# Side-chain swaps in a minibinder against a bacterial histidine phosphatase family protein

An exposed β-strand poses a mixed chemical problem. Its backbone offers hydrogen bonds to almost any strand that lines up beside it, so recognition depends on the surrounding side chains. On this target, a bacterial histidine phosphatase family protein, those include valines, an isoleucine and phenylalanines, bordered by lysines, arginines and aspartates. A binder has to cover the greasy groups while leaving the charged ones with either water or a suitable partner.

The target sequence: MSKTIYLARHGETEYNRLQKITGQLDIPLNDVGLEQAMMLSLSLKDIYFDVIYSSSLKRCRQTVTEVKKFHKGVPIVFDSRLKECNAGVMEGEPCSVMADYTEKFTPRGGESFYHLKSRVRDFLADQIYAKDFENILVVSHGGPIKVIRSFFENTDTLSEKEMSIKNANYWIIKTNLKELTIHTR

The starting minibinder, 69 residues long: MFVERVLDEIDPPGASLEIDEDDDGPTAWLRFESPSGETIEVFLPAETLRNERKVRAFVEGALRRARRS

In the starting model, the binder's third strand pairs with the target, with binder E41 and F43 making backbone hydrogen bonds to target F78 and I76, respectively. The binder's third helix adds F58 and R65 to the interface. All structures and outcomes here are computed rather than measured, and each change in binding reflects how a structure prediction rates that variant's interface. Every trial makes its swaps in the parent sequence, meaning the best design up to that point.

Trial 1. F43N/F58M is predicted to impair binding severely. In the parent sequence, binder F43 rests against target K68 and I76, while binder F58 nestles among target P75, V77 and F133. Asparagine is small and polar, and methionine is flexible where phenylalanine is flat and stiff. With both rings gone, the binder cannot be placed reliably. Lost hydrophobic contact is a likely cause, though the two swaps cannot be separated.

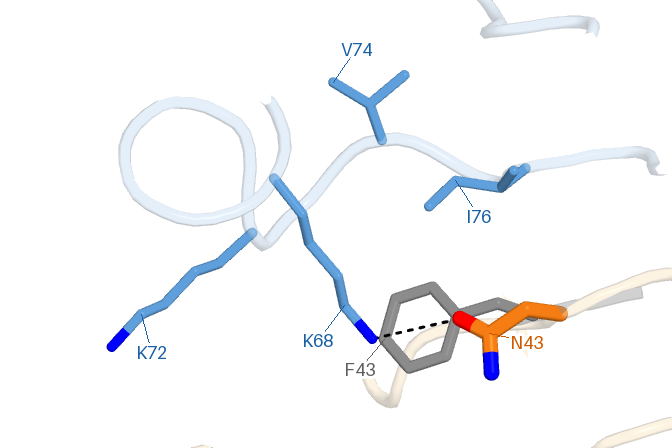
F43N beside target K68, K72, V74 and I76, with the old side chain gray, the new one orange and target residues blue. Here and below, any dashes link polar atoms that lie close in one sampled model; the text follows the consensus of the predictions, so the two can differ.

Trial 2. E38A/F43E is predicted to be very damaging. On the third strand, binder E43 keeps the backbone bond to target I76 but trades the ring's packing for a salt bridge with target K68. Binder A38 gives up a salt bridge to target K83 and touches target R81. The whole binder shifts, gaining backbone bonds to target S80 while its R65 loses a salt bridge to target D79. The new polar contacts apparently do not repay the losses.

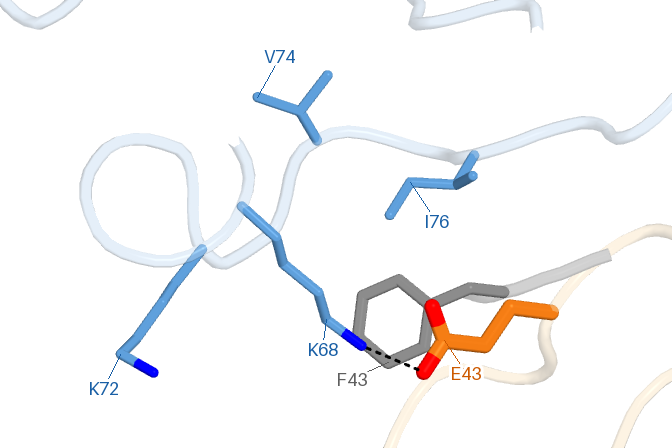
F43E with target K68, K72, V74 and I76.

Trial 3. The pair E47A/A66I is predicted to improve binding, and it enters the parent sequence. Neither position, in the binder's second and third helices respectively, holds a lasting contact with the target before or after. Elsewhere, binder I40 and V42 settle against target V77. The swaps may adjust how the helices support the pairing strand, but their own contacts do not explain the gain.

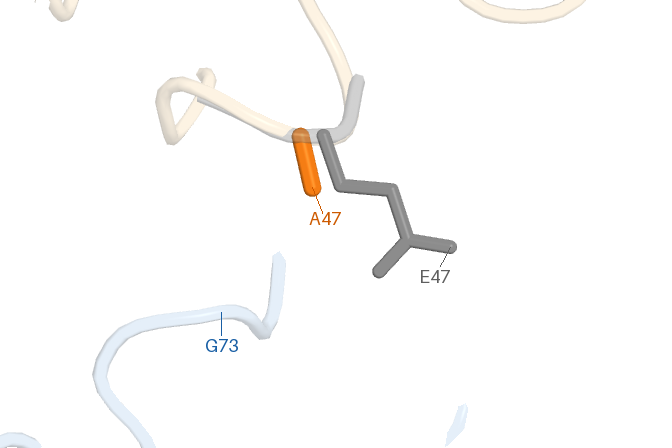
E47A, shown with target G73.

Trial 4. With E41R/F43M, predicted binding falls sharply. In the current parent sequence, binder E41 forms a salt bridge with target R61 and also lies against target F78. Arginine would bring a positive charge toward that positive partner, while methionine removes the ring beside target K68 and I76. The variant has no dependable docked position, so charge repulsion and poorer packing are both inferences.

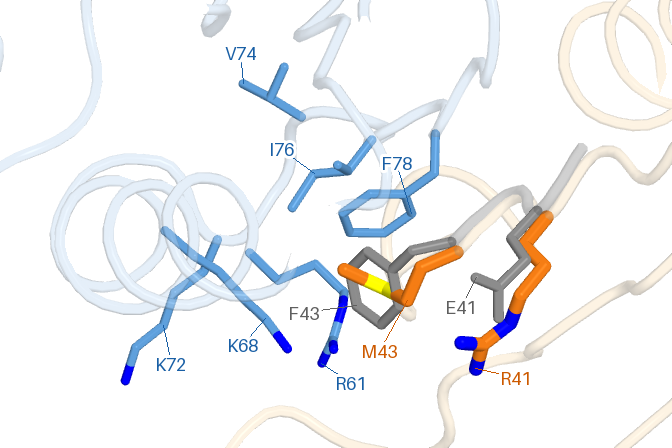
F43M and E41R with target R61, K68, I76 and F78.

Trial 5. E41Q/F43L is predicted to be strongly damaging. Both backbone bonds survive, but binder Q41 offers target R61 a hydrogen bond in place of the salt bridge. Binder L43 still touches target I76 but loses target K68, and binder R65 drops a hydrogen bond to target S80. Strand pairing alone seems insufficient: the charge at 41, the ring at 43, or both appear to matter.

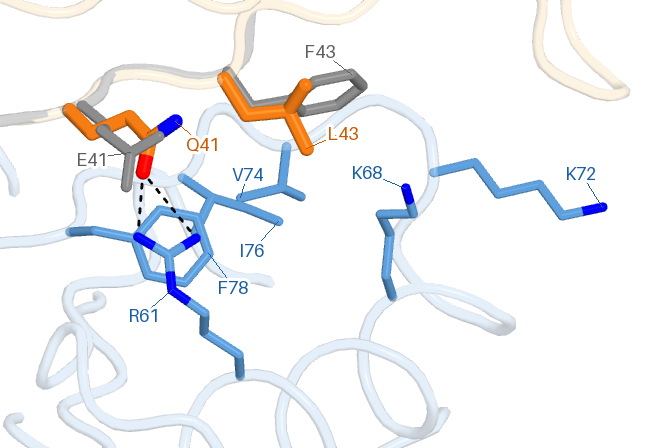
F43L and E41Q with target R61, K68, I76 and F78.

Trial 6. S16E/G61S is predicted to be advantageous, and both swaps are carried forward. Binder G61, in the third helix, has no regular target partner, whereas serine hydrogen-bonds to target Q127 and K131. A small hydroxyl suits this polar border of the site. Position 16, on the binder's first strand, makes no lasting contact in either form, so S61 offers the more visible explanation, although it is not tested alone.

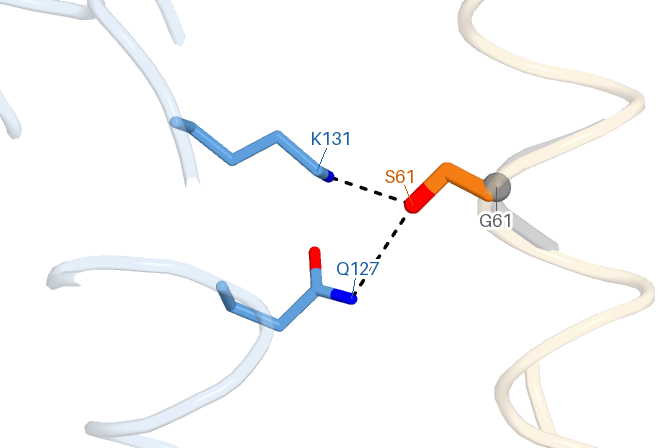
G61S with target Q127 and K131.

Trial 7. D23E/F43Y leaves predicted binding about level, and the parent sequence stays as it is. Binder Y43 reproduces the phenylalanine's contacts with target K68 and I76, including the backbone bond. The binder's loop residue 23 has no persistent partner as either acid. Tyrosine keeps the flat aromatic ring, which may be why the site accommodates it.

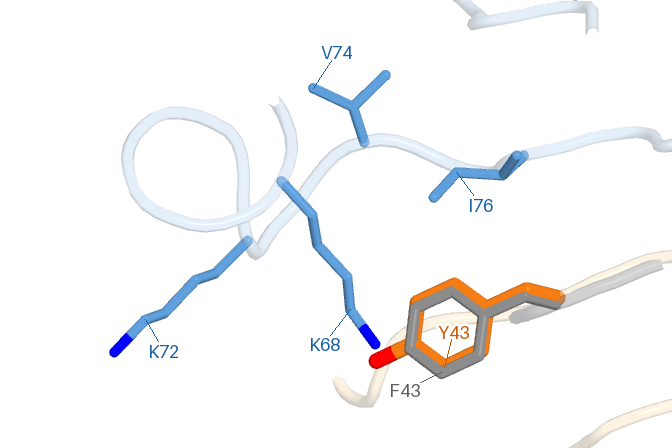
F43Y with target K68, K72, V74 and I76.

Trial 8. F43Y/L63V is predicted to improve binding and becomes the parent sequence. Binder Y43 again lies against target K68 and I76, and binder residue 63, in the third helix, stays out of the interface. Binder F58 now also reaches target V51, while binder V42 eases away from target V77. Since F43Y was part of a neutral pair in trial 7, the smaller valine may be letting the helix settle differently, but that remains an inference.

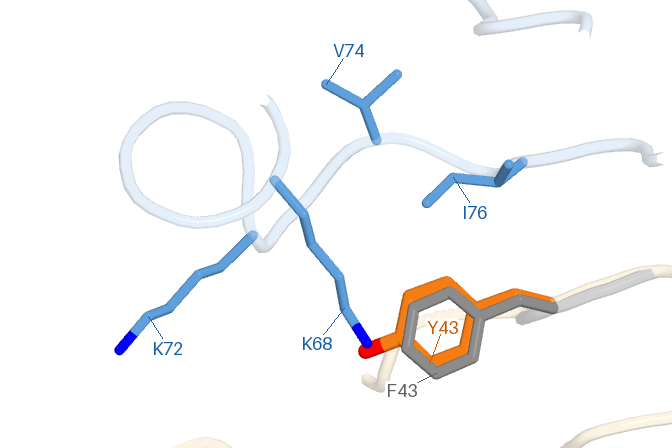
F43Y among target K68, K72, V74 and I76.

Trial 9. A large loss of binding is predicted for E41A/Y43I. Binder A41 retains its backbone bond and contact with target F78, but cannot form the salt bridge to target R61. The β-branched binder I43 touches target I76 and F78 and no longer reaches target K68. As in trial 5, the strands remain paired while the side chains lose hold of the basic residues nearby.

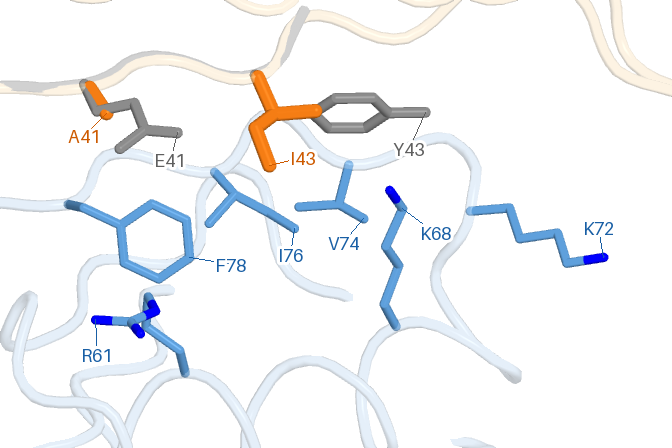
Y43I and E41A with target R61, K68, I76 and F78.

Trial 10. I40L/T48N is predicted to impair binding. Binder L40 keeps the strand's contact with target V77 and adds target D79, while N48, in the second helix, touches target P75 as threonine did. Farther off, binder V42 regains target V77, but F58 loses target V51 and S61 loses its bond to target Q127. The cost may therefore come from a disturbed fit of the third helix.

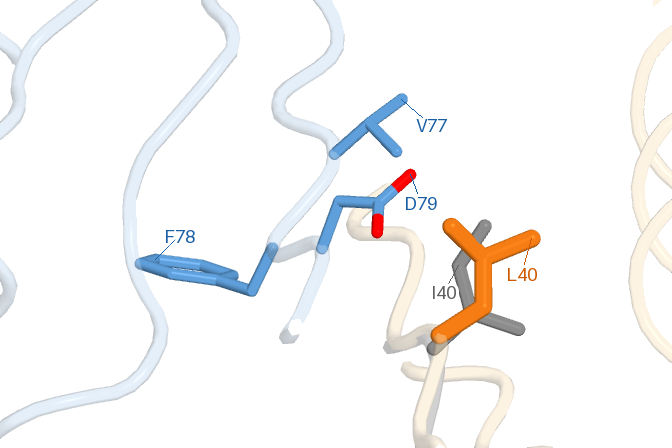
I40L with target V77, F78 and D79.

Trial 11. V42I/R65L is predicted to be tolerated, with no clear gain, and is not kept. The larger binder I42 rests on target V77, which valine only grazes. Binder L65 touches target D126, giving up arginine's salt bridge to target D79 and hydrogen bond to S80, but also removing a positive charge from beside target R81. The binder's contacts with target V51 and Q127 lapse as well. Gains and losses plausibly cancel.

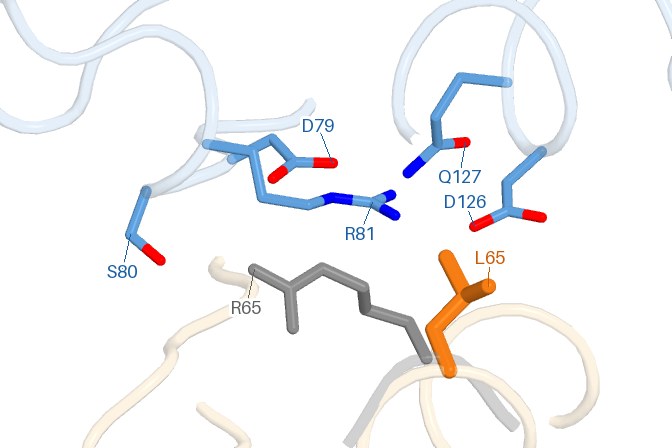
R65L with target D79, S80, R81, D126 and Q127.

Trial 12. E41K/F58Q is predicted to be highly damaging. Lysine reverses the binder charge facing target R61, and glutamine puts a polar amide where binder F58 meets target V51, P75, V77 and F133. No reliable bound arrangement emerges. Either repulsion or the loss of hydrophobic packing could be responsible.

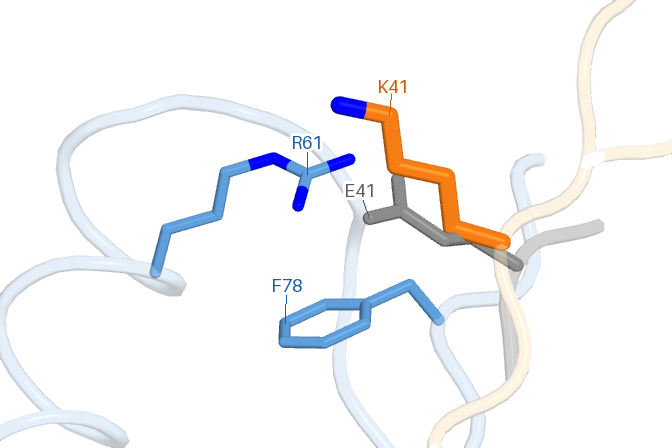
E41K with target R61 and F78, with the variant laid onto the pose of the parent sequence.

Trial 13. For V6I/W29N the prediction is improved binding, and both swaps join the parent sequence. Binder W29, on the second strand, leans on target F78, whereas asparagine has no lasting target contact. Residue 6, in the binder's first helix, has none in either form. The contacts do not explain the gain, but they suggest that the tryptophan's packing is dispensable.

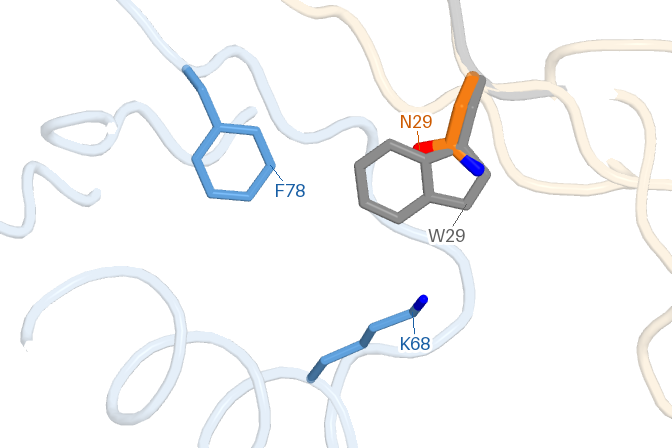
W29N with target K68 and F78.

Trial 14. D23E/R64D makes no clear difference to predicted binding and is left behind. The longer binder E23 forms a salt bridge with target K72, which aspartate only brushes. Binder residue 64 has no regular partner with either charge, and binder E38 loses a hydrogen bond to target S80. A salt bridge from a loop may be worth little when it competes with water, or the lost bond may offset it.

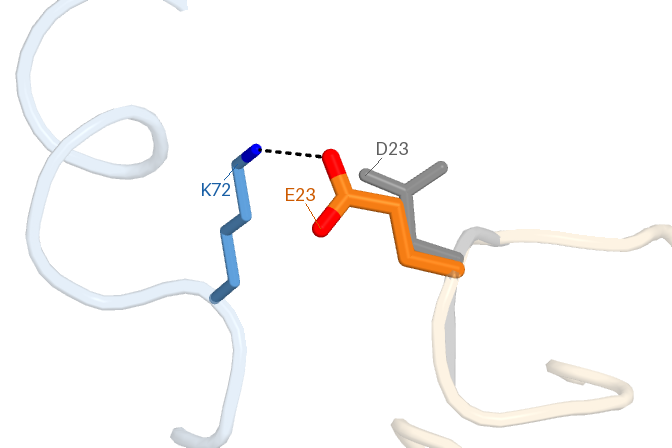
D23E with target K72.

Trial 15. E38F/V42A is predicted to impair binding greatly. Binder F38 lies against target R81 in place of glutamate's hydrogen bond to target S80, while A42, like valine, only skims target I76 and V77. The effects spread: binder I40 loses target V77, and binder R65 leaves target D79 and S80 for a salt bridge with D122. Together, the swaps seem to unsettle the polar network at this end of the strand.

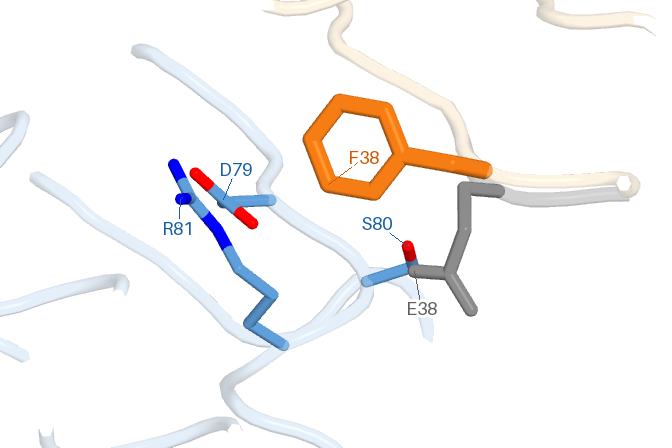
E38F with target D79, S80 and R81.

Trial 16. E41L/Y43F is predicted to be damaging. Binder F43 makes the same contacts as tyrosine, while L41 stays against target F78 but loses the salt bridge to target R61. Binder T39 also loses its backbone bonds to target S80, and contact with target V77 passes from binder I40 to V42. Because the two rings behaved alike in trial 7, the missing glutamate is the likelier cause.

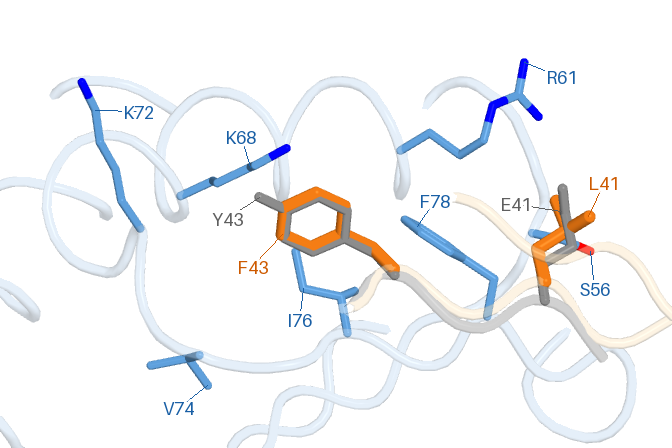
Y43F and E41L with target S56, R61, K68, I76 and F78.

Trial 17. Y43V/R65L lowers predicted binding. Binder V43 keeps the backbone bond to target I76, but its short side chain meets target F78 in place of K68 and I76. Binder L65 again exchanges its polar contacts for target D126, and binder E38 loses target S80. R65L was tolerated alongside V42I in trial 11, which points toward the missing ring, although the backgrounds differ.

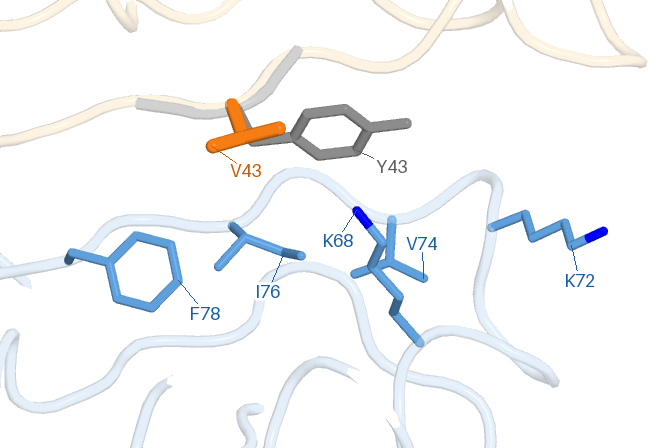
Y43V with target K68, K72, V74, I76 and F78.

The best design overall is the parent sequence from trial 13, which carries V6I/S16E/W29N/F43Y/E47A/G61S/L63V/A66I. It is predicted to bind far better than the starting design, and its interface is modelled with confidence.

Its sequence: MFVERILDEIDPPGAELEIDEDDDGPTANLRFESPSGETIEVYLPAATLRNERKVRAFVESAVRRIRRS

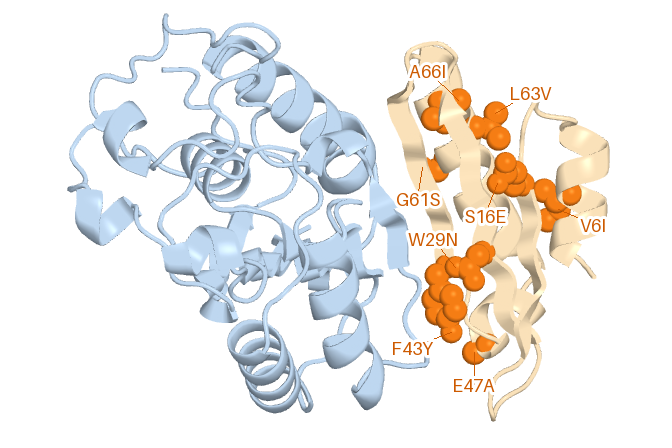
The final complex, with the target pale blue, the binder pale orange and side chains that differ from the start as orange spheres.

The predictions favor a binder strand that pairs with target I76, F78 and S80 through the backbones of binder residues 43, 41 and 39. On that strand, they favor glutamate at 41, facing target R61, and tyrosine or phenylalanine at 43, spanning target K68 and I76. Binder E38 supplies a hydrogen bond to target S80, I40 covers target V77, and P45 and T48 meet the loop around target P75.

From the third helix, the favored design sets F58 against target V51, P75, V77 and F133, and offers a small hydroxyl at 61 to target Q127 and K131. Binder R65 and R68 pair with target D79 and D126, though leucine at 65 is tolerated in one combination. Positions outside the interface also deserve attention, since every favorable pair includes at least one.

The predictions disfavor removing or reversing the charge at binder position 41, losing the ring at 43 or 58, and the combinations E38F/V42A and I40L/T48N. Because the swaps come in pairs, these preferences are best supported at 41 and 43, where the pattern recurs across many different side chains.